# Reading a Nanobody Interface on a VapC Family Toxin

The target is the VapC family toxin of a type II toxin-antitoxin system from *Rhodoluna*.

Target sequence: MARLVIDTSVLISIARQQIDIEKVVSPSDDLLLPTVVIAEFLTGIELMKSAKSKIRQIQFLTHFKALAEVLEFTESEARAFAVLEASAVRAGTPMSEFDLVIAAHATVESALLLTSDKKSRFAELPGVIARVV

Starting nanobody, numbered sequentially along its chain: QVQLVESGGGLVQPGGRLRLSCAASGFSFDIILMQWYRQSPGTERELVAAINIMFDDIDYGDSVKGRFTISRDNAKTTVYLEMNSLKPEDTATYYCSAYYKFRRYWGRGTQVTVSS

The predicted pose of the binder on its target:
Amino acid sequence: MARLVIDTSVLISIARQQIDIEKVVSPSDDLLLPTVVIAEFLTGIELMKSAKSKIRQIQFLTHFKALAEVLEFTESEARAFAVLEASAVRAGTPMSEFDLVIAAHATVESALLLTSDKKSRFAELPGVIARVV
Amino acid sequence: QVQLVESGGGLVQPGGRLRLSCAASGFSFDIILMQWYRQSPGTERELVAAINIMFDDIDYGDSVKGRFTISRDNAKTTVYLEMNSLKPEDTATYYCSAYYKFRRYWGRGTQVTVSS
Repeated sequence: MARLVIDTSVLISIARQQIDIEKVVSPSDDLLLPTVVIAEFLTGIELMKSAKSKIRQIQFLTHFKALAEVLEFTESEARAFAVLEASAVRAGTPMSEFDLVIAAHATVESALLLTSDKKSRFAELPGVIARVV
Repeated sequence: QVQLVESGGGLVQPGGRLRLSCAASGFSFDIILMQWYRQSPGTERELVAAINIMFDDIDYGDSVKGRFTISRDNAKTTVYLEMNSLKPEDTATYYCSAYYKFRRYWGRGTQVTVSS
């Protein structure tokens, strides 16, 4: 049984049927969805022109959320974020705040971070274990 | 470093065609929206075309519908604007724009001049 945090790239890839989630996640795994990932996905939906297309993607997100545990940003994540941000700053390789929030969730949950971004730098962060899918 | 670089502008006769390119670098896979805008001196920037990268949802400004086509490559790193049946009114600086991580980015623009 593993705990898996996904980033926005994975959620998009699933929505577009570019990743078969059943080949990546076993039924006994916990799928964890940060609210910042939901925020990015919803922004994309709000930018669509077609009401029919928006409804379809909202339905996808609703279904996906029923299969996942939604992660909220709390003080625990804020403390993890500060450690990760400071590490990136000292290394001279700052990362986007959004990515650091996702990484903070991964550390708090002791979870494997899944991304479909081959150029991601999540694994450079202390205590973050990432897998490209 | 997030960067947008337009190319393909130039001088063309009325009725001609051009293809603009916008190469995006420093962006991750989750760019949400890429757009083409244009601006003539003394006017506001006008939306020409948009592609929602997340969902491949496309929109066009009324003045270019049926004449212009927006597209992207498979890697989502380059967006194109095919401009057909060009008119003198299409003369403008064309800007590429990207919406990424809740911020909007602009290229430096490329000039398109439609003149006899």

The structures and binding effects described here are computed, not measured; they may be plausible, but they remain predictions.

## CDR1 beside E40 and the outer part of CDR2

Q: Is this binder improved by D30S, a replacement in CDR1?

A: It appears not; predicted binding stays about the same, and the starting binder remains the working design. D30 rests against the target's T8 but also sits close to the target's E40, which carries the same negative charge. S30 keeps only a light touch on E40. A likely reading is that losing the contact with T8 and losing the repulsion roughly cancel.

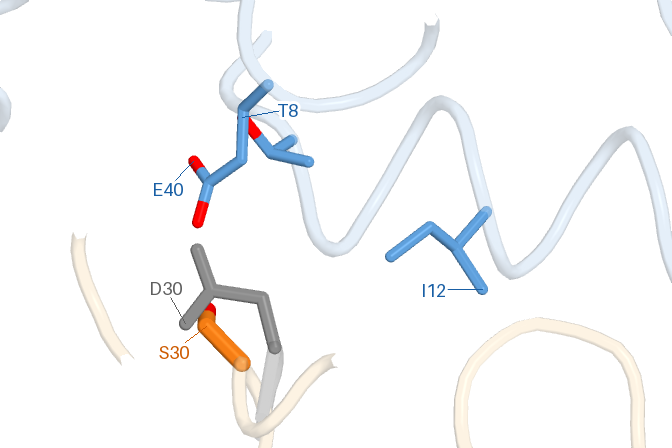
Close-up of D30S, with the old side chain in gray, the new one in orange and the target's T8, I12 and E40 in blue. These views use one predicted model apiece and draw its polar contacts as dashes; the text follows the consensus of the predictions, so the two can differ.

Q: Label the variant that combines D30N in CDR1 with D57E in CDR2 as gain, loss, or neutral with respect to binding.

A: Gain, by prediction, and the pair enters the working design. N30 drops the negative charge near the target's E40 and lightly touches I12. In CDR2, D57 sits against the target's M48, and its side chain hydrogen-bonds to the backbone of K49. E57 keeps both contacts, adds packing on K49 and also hydrogen-bonds to the backbone of S50. Elsewhere, the binder's Y99 loses its packing on the target's T43. Glutamate's extra length probably helps it reach further along this loop, but the replacements come together, so neither can claim the gain.

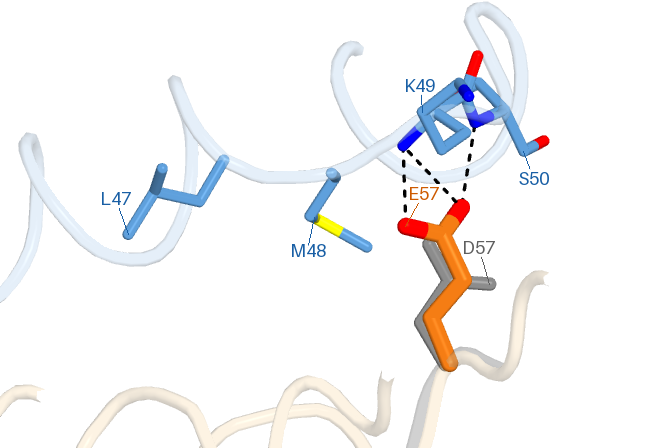
Close-up of D57E, with the target's L47, M48, K49 and S50.

## CDR3 near L47 and CDR1 near S9

Q: Sort Y99L, a replacement in CDR3, into one of three bins: stronger binder, weaker binder, or no change.

A: Stronger binder, by prediction, and L99 joins the working design. The contacts hardly differ: Y99 brushes the target's T43 and L47, and L99 does the same. One plausible reason is that leucine, which is wholly nonpolar, suits L47 better than tyrosine with its polar hydroxyl.

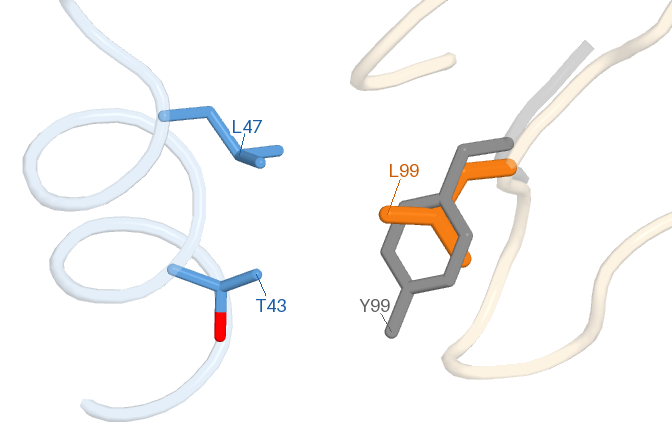
Close-up of Y99L, with the target's T43 and L47.

Q: Is the working design improved by F29A in CDR1 together with I53L in CDR2?

A: It appears not; predicted binding worsens, and neither replacement is kept. F29 makes light contact across a broad stretch of the target, including S9, I12, R16 and S116, whereas A29 only grazes D117. At position 53 the backbone hydrogen bond to the target's R16 survives the change to leucine. The variant even gains packing of N30 on the target's S9 and a salt bridge between D56 and the target's R16, yet these don't rescue it. Alanine's smaller surface may be part of the cause, but this variant can't separate the two replacements.

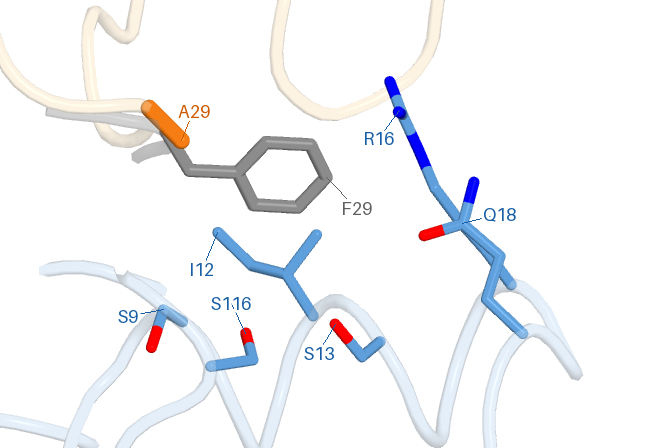
Close-up of F29A, with the target's S9, I12, S13, R16, Q18 and S116.

Q: Label the Y100W variant, changed in CDR3, as gain, loss, or neutral with respect to binding.

A: Neutral, by prediction, so the working design keeps Y100. Neither the tyrosine nor the tryptophan holds a steady contact with the target, which probably explains why exchanging one large aromatic for another matters so little. The binder's N30 does pick up packing on the target's S9 and a side-chain hydrogen bond to that residue's backbone, but with no clear benefit overall.

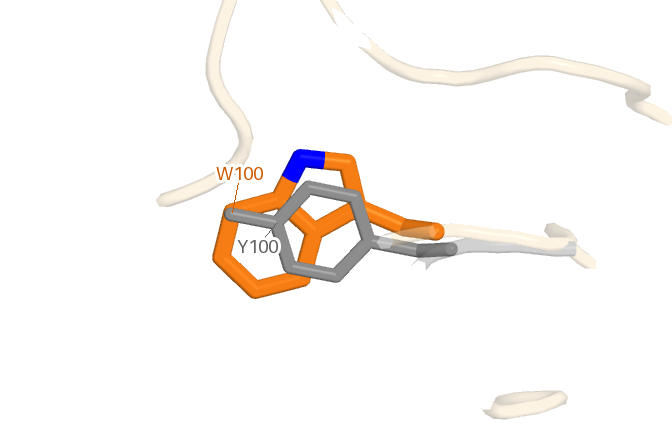
Close-up of Y100W, where no target residue is close enough to be drawn.

Q: Sort S28G, a replacement in CDR1, into one of three bins: stronger binder, weaker binder, or no change.

A: No change is predicted, and S28 stays. Serine and glycine both graze the target's D117. Nearby, F29 now packs on D117 and N30 on the target's E40, but these shifts bring no evident advantage. Since S28 makes only light contact to begin with, trimming its small side chain probably costs little.

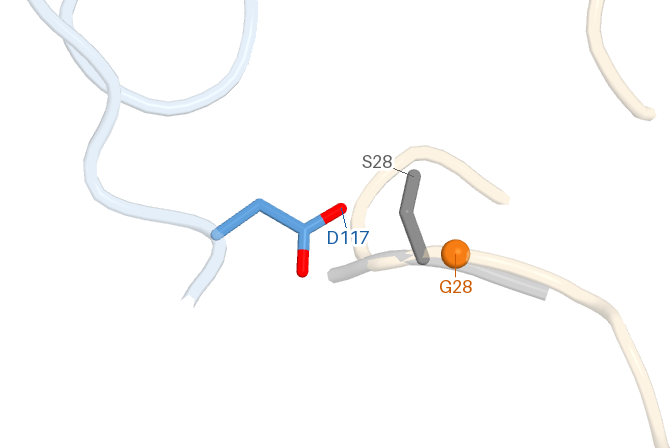
Close-up of S28G, with the target's D117.

Q: Is the working design improved by F29A alone?

A: It appears not; binding is again predicted to worsen, and F29 stays. This variant isolates the CDR1 replacement already seen alongside I53L. The phenylalanine's light, wide contact with the target, from S9 to S116, gives way to a faint touch on D117. The likely reason is lost nonpolar surface. F29A is therefore enough by itself to weaken this version of the binder, while the effect of I53L remains unknown.

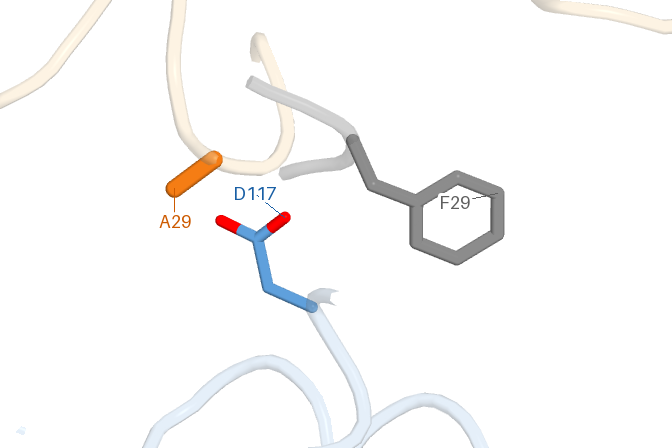
Close-up of F29A, with the old binder laid onto the new pose and the target's D117 shown.

Q: Label the variant that combines N30L in CDR1 with N52L in CDR2 as gain, loss, or neutral with respect to binding.

A: Loss, by prediction, and the working design keeps both asparagines. N30 lightly touches the target's T8, S9, I12 and E40, but L30 reaches only I12. The side chain of N52 hydrogen-bonds to the backbone of the target's G44; L52 gives that up and packs on L47 and M48 instead. Two other binder residues also lose ground: I32 no longer packs on T43, and E57 drops its hydrogen bond to the backbone of S50. Leucine can't replace asparagine's side-chain hydrogen bonding, which may outweigh the new nonpolar contact, though the share of each replacement is unresolved.

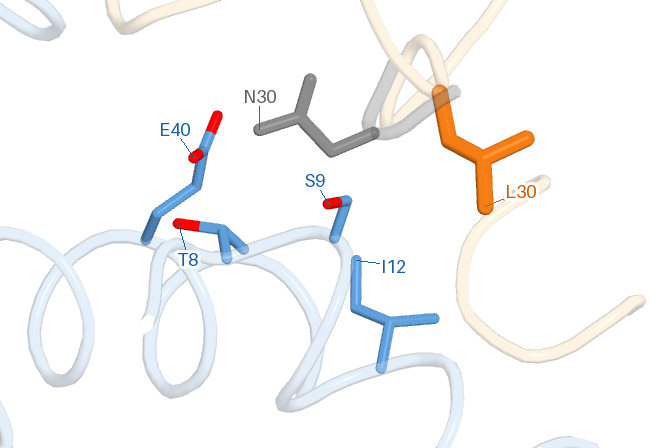
Close-up of N30L, with the target's T8, S9, I12 and E40.

## The D99 contact, the CDR2 tip and the start of CDR1

Q: Sort K101R, a replacement in CDR3, into one of three bins: stronger binder, weaker binder, or no change.

A: Weaker binder, by prediction, so K101 stays. Lysine packs on the target's F98 and D99 and forms a salt bridge with D99. Arginine keeps the salt bridge and the contact with F98 but loses the packing on D99. Because the positive charge is preserved, the likelier problem is the fit of arginine's bulkier head group.

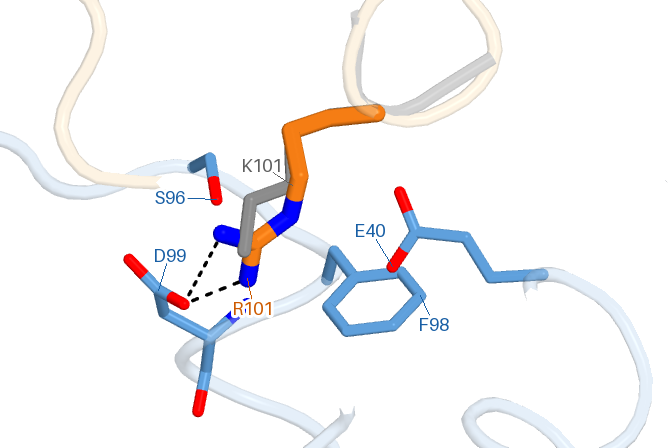
Close-up of K101R, with the target's E40, S96, F98 and D99.

Q: Is the working design improved by M54I in CDR2?

A: It appears not; predicted binding worsens by a wide margin, and M54 is retained. Methionine packs on the target's I12, F41 and G44, while its backbone hydrogen-bonds to R16. With I54, the model can't settle the binder on the target with any confidence, so there are no new contacts to interpret. Both side chains are nonpolar, which points to shape: isoleucine is shorter and branched, and probably can't fill the same space.

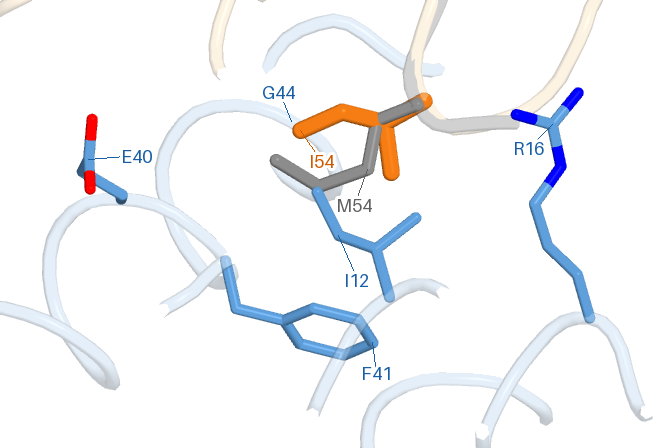
Close-up of M54I, with the target's I12, R16, E40, F41 and G44.

Q: Label the F55R variant, changed in CDR2, as gain, loss, or neutral with respect to binding.

A: Loss, and a large one by prediction, so F55 remains. The phenylalanine packs on the target's F41, G44, I45, M48 and Q57, a mostly nonpolar group. R55 leaves the model without a dependable placement for the binder. Putting a positive charge where an aromatic ring had nonpolar neighbors is the probable cause.

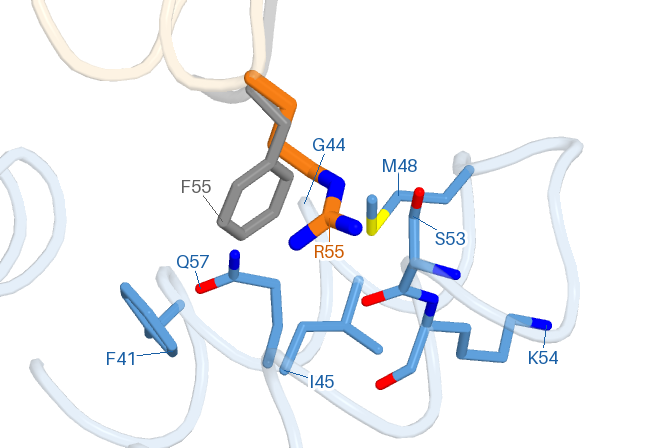
Close-up of F55R, with the variant laid onto the earlier design's pose and the target's F41, G44, I45, M48, S53, K54 and Q57 shown.

Q: Sort S28K, a replacement in CDR1, into one of three bins: stronger binder, weaker binder, or no change.

A: Weaker binder, far weaker by prediction, and S28 stays in the working design. S28 only skims the target's D117. Opposite charges might suggest that lysine would be welcome beside this aspartate, yet the predicted complex loses its reliable arrangement. The contacts don't explain why; lysine's much greater length may simply be hard to accommodate here.

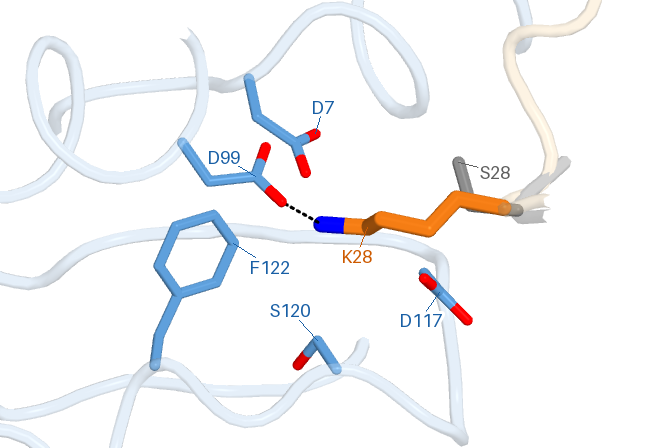
Close-up of S28K, with the target's D7, D99, D117, S120 and F122.

Q: Is the working design improved by K101L in CDR3?

A: It appears not; binding is predicted to be much worse, and K101 is kept. The lysine's salt bridge with the target's D99 can't be made by leucine, which has no charge. The model finds no trustworthy position for this variant. Leaving D99 without its positively charged partner is the likely reason.

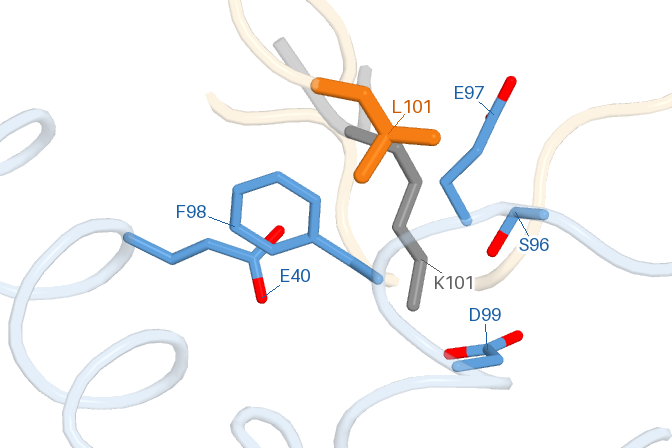
Close-up of K101L, with the target's E40, S96, E97, F98 and D99.

## CDR1 near D117, the CDR2 tip and CDR3

Q: Label the variant that combines F29A in CDR1 with Y100W and R104S in CDR3 as gain, loss, or neutral with respect to binding.

A: Gain, by prediction, and all three replacements enter the working design. A29 gives up F29's broad, light contact but now packs on the target's D117, and the binder's N30 packs on S9. Positions 100 and 104 have no steady contact with the target before or after. On this same background F29A alone is predicted to weaken binding and Y100W alone to leave it unchanged, so the gain belongs either to R104S, which is never tried alone, or to the combination. The contacts don't settle which.

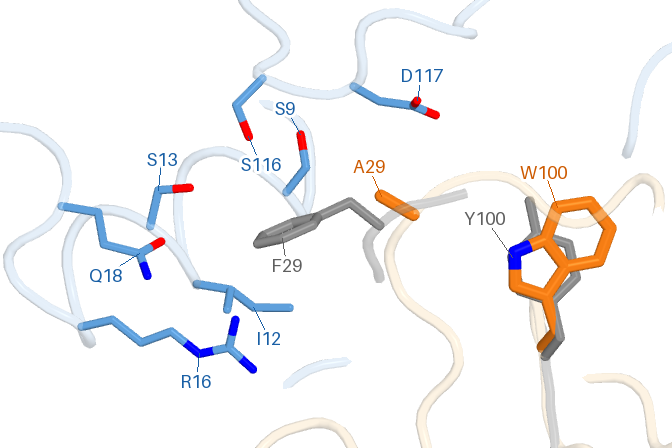
Close-up of F29A and Y100W, with the target's S9, I12, S13, R16, Q18, S116 and D117.

Q: Sort F55N, a replacement in CDR2, into one of three bins: stronger binder, weaker binder, or no change.

A: Weaker binder, again by a large predicted margin, so F55 stays. Asparagine is uncharged, unlike the arginine tried here before, yet the model still can't place the binder convincingly. What the two replacements share is the loss of the aromatic ring, and a smaller polar side chain is probably a poor substitute beside the target's F41, I45 and M48.

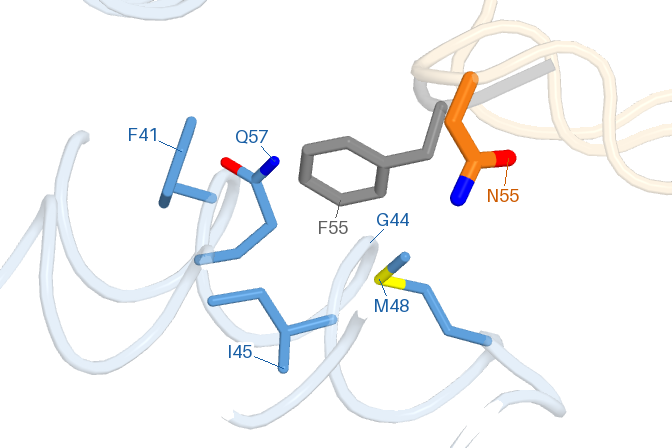
Close-up of F55N, with the variant laid onto the earlier design's pose and the target's F41, G44, I45, M48 and Q57 shown.

Q: Is the working design improved by S28G, now that A29, W100 and S104 are in place?

A: It appears so; predicted binding improves, and G28 joins the working design. In this setting S28 hydrogen-bonds to the target's D117, while G28 merely grazes it. The contacts at this position would suggest a loss, so they don't account for the gain. The same replacement is neutral in the earlier background, which suggests that its value depends on the residues around it.

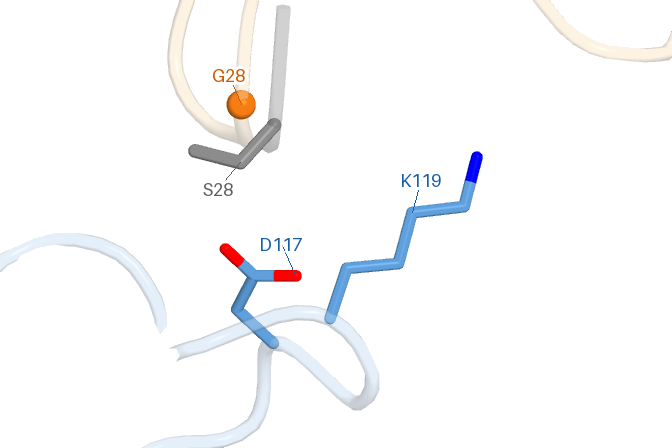
Close-up of S28G, with the target's D117 and K119.

Q: Label the L99T variant, changed in CDR3, as gain, loss, or neutral with respect to binding.

A: Loss, by prediction, and L99 stays. Leucine's light touch on the target's T43 and L47 disappears, and threonine finds no steady contact of its own. The binder's D56 gains a salt bridge with the target's R16, but A29 loses its backbone hydrogen bond to D117 and K101 its packing on S96. Threonine is smaller and more polar than leucine, which probably suits L47 less well.

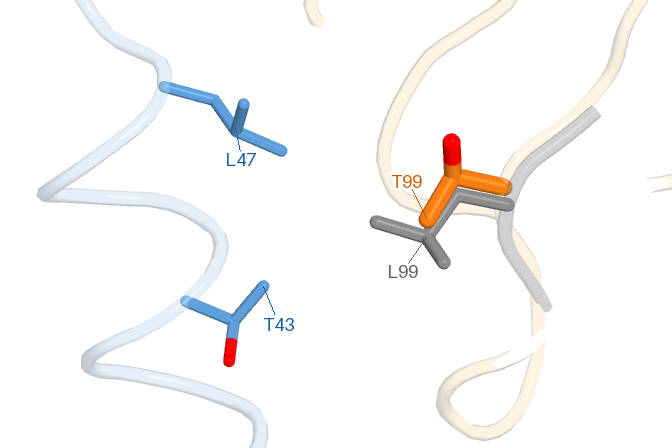
Close-up of L99T, with the target's T43 and L47.

## The final design

The working design at this point is the best of the series. It carries S28G, F29A, D30N, D57E, Y99L, Y100W and R104S, and is predicted to bind far better than the starting nanobody, with moderate confidence in its interface.

Final sequence: QVQLVESGGGLVQPGGRLRLSCAASGFGANIILMQWYRQSPGTERELVAAINIMFDEIDYGDSVKGRFTISRDNAKTTVYLEMNSLKPEDTATYYCSALWKFRSYWGRGTQVTVSS

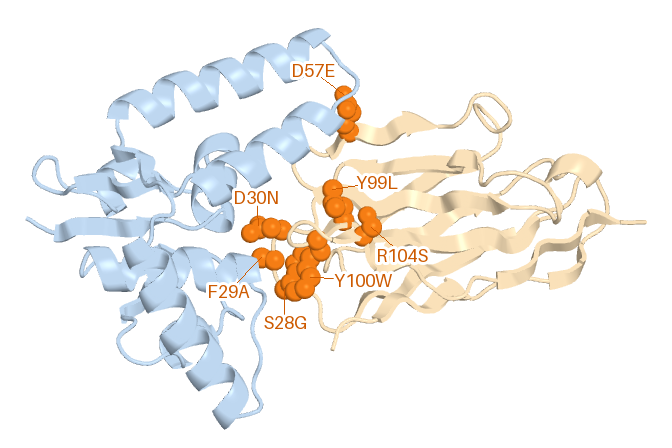
The whole final complex, with the target in pale blue, the binder in pale orange and the side chains that differ from the start as orange spheres.

## What this target wants from a binder

The predictions favor a nonpolar CDR2 tip above all. Position 55 calls for an aromatic side chain against the target's F41, I45 and M48: both polar replacements fail badly. Position 54 favors methionine, long and unbranched, and even nonpolar isoleucine is a poor stand-in.

In CDR3, position 101 needs a positive charge for the target's D99, with lysine preferred to arginine and leucine far worse. Position 99 favors leucine near L47, ahead of both tyrosine and threonine.

Along the target's M48 to S50 loop, glutamate at position 57 looks promising for its side-chain hydrogen bonds to the backbone, although its gain arrives together with D30N. At position 30, losing the negative charge near E40 is at least tolerated. Asparagines at 30 and 52 are predicted to serve better than a pair of leucines, but which one matters more is unknown.

Near D117, the predictions favor a small residue at position 28 and warn against lysine. Position 29 depends on its surroundings: alanine hurts alone but belongs to a successful combination. That is a reason to retest a rejected replacement once its neighbors change.

Some contacts are never tested directly, including D59's salt bridge with the target's K49 and F102's packing on A39, E40 and F98. Keeping them is a cautious choice, not a demonstrated need. Nor is a new contact proof of progress: the salt bridge between D56 and the target's R16 appears in variants that are predicted to bind less well.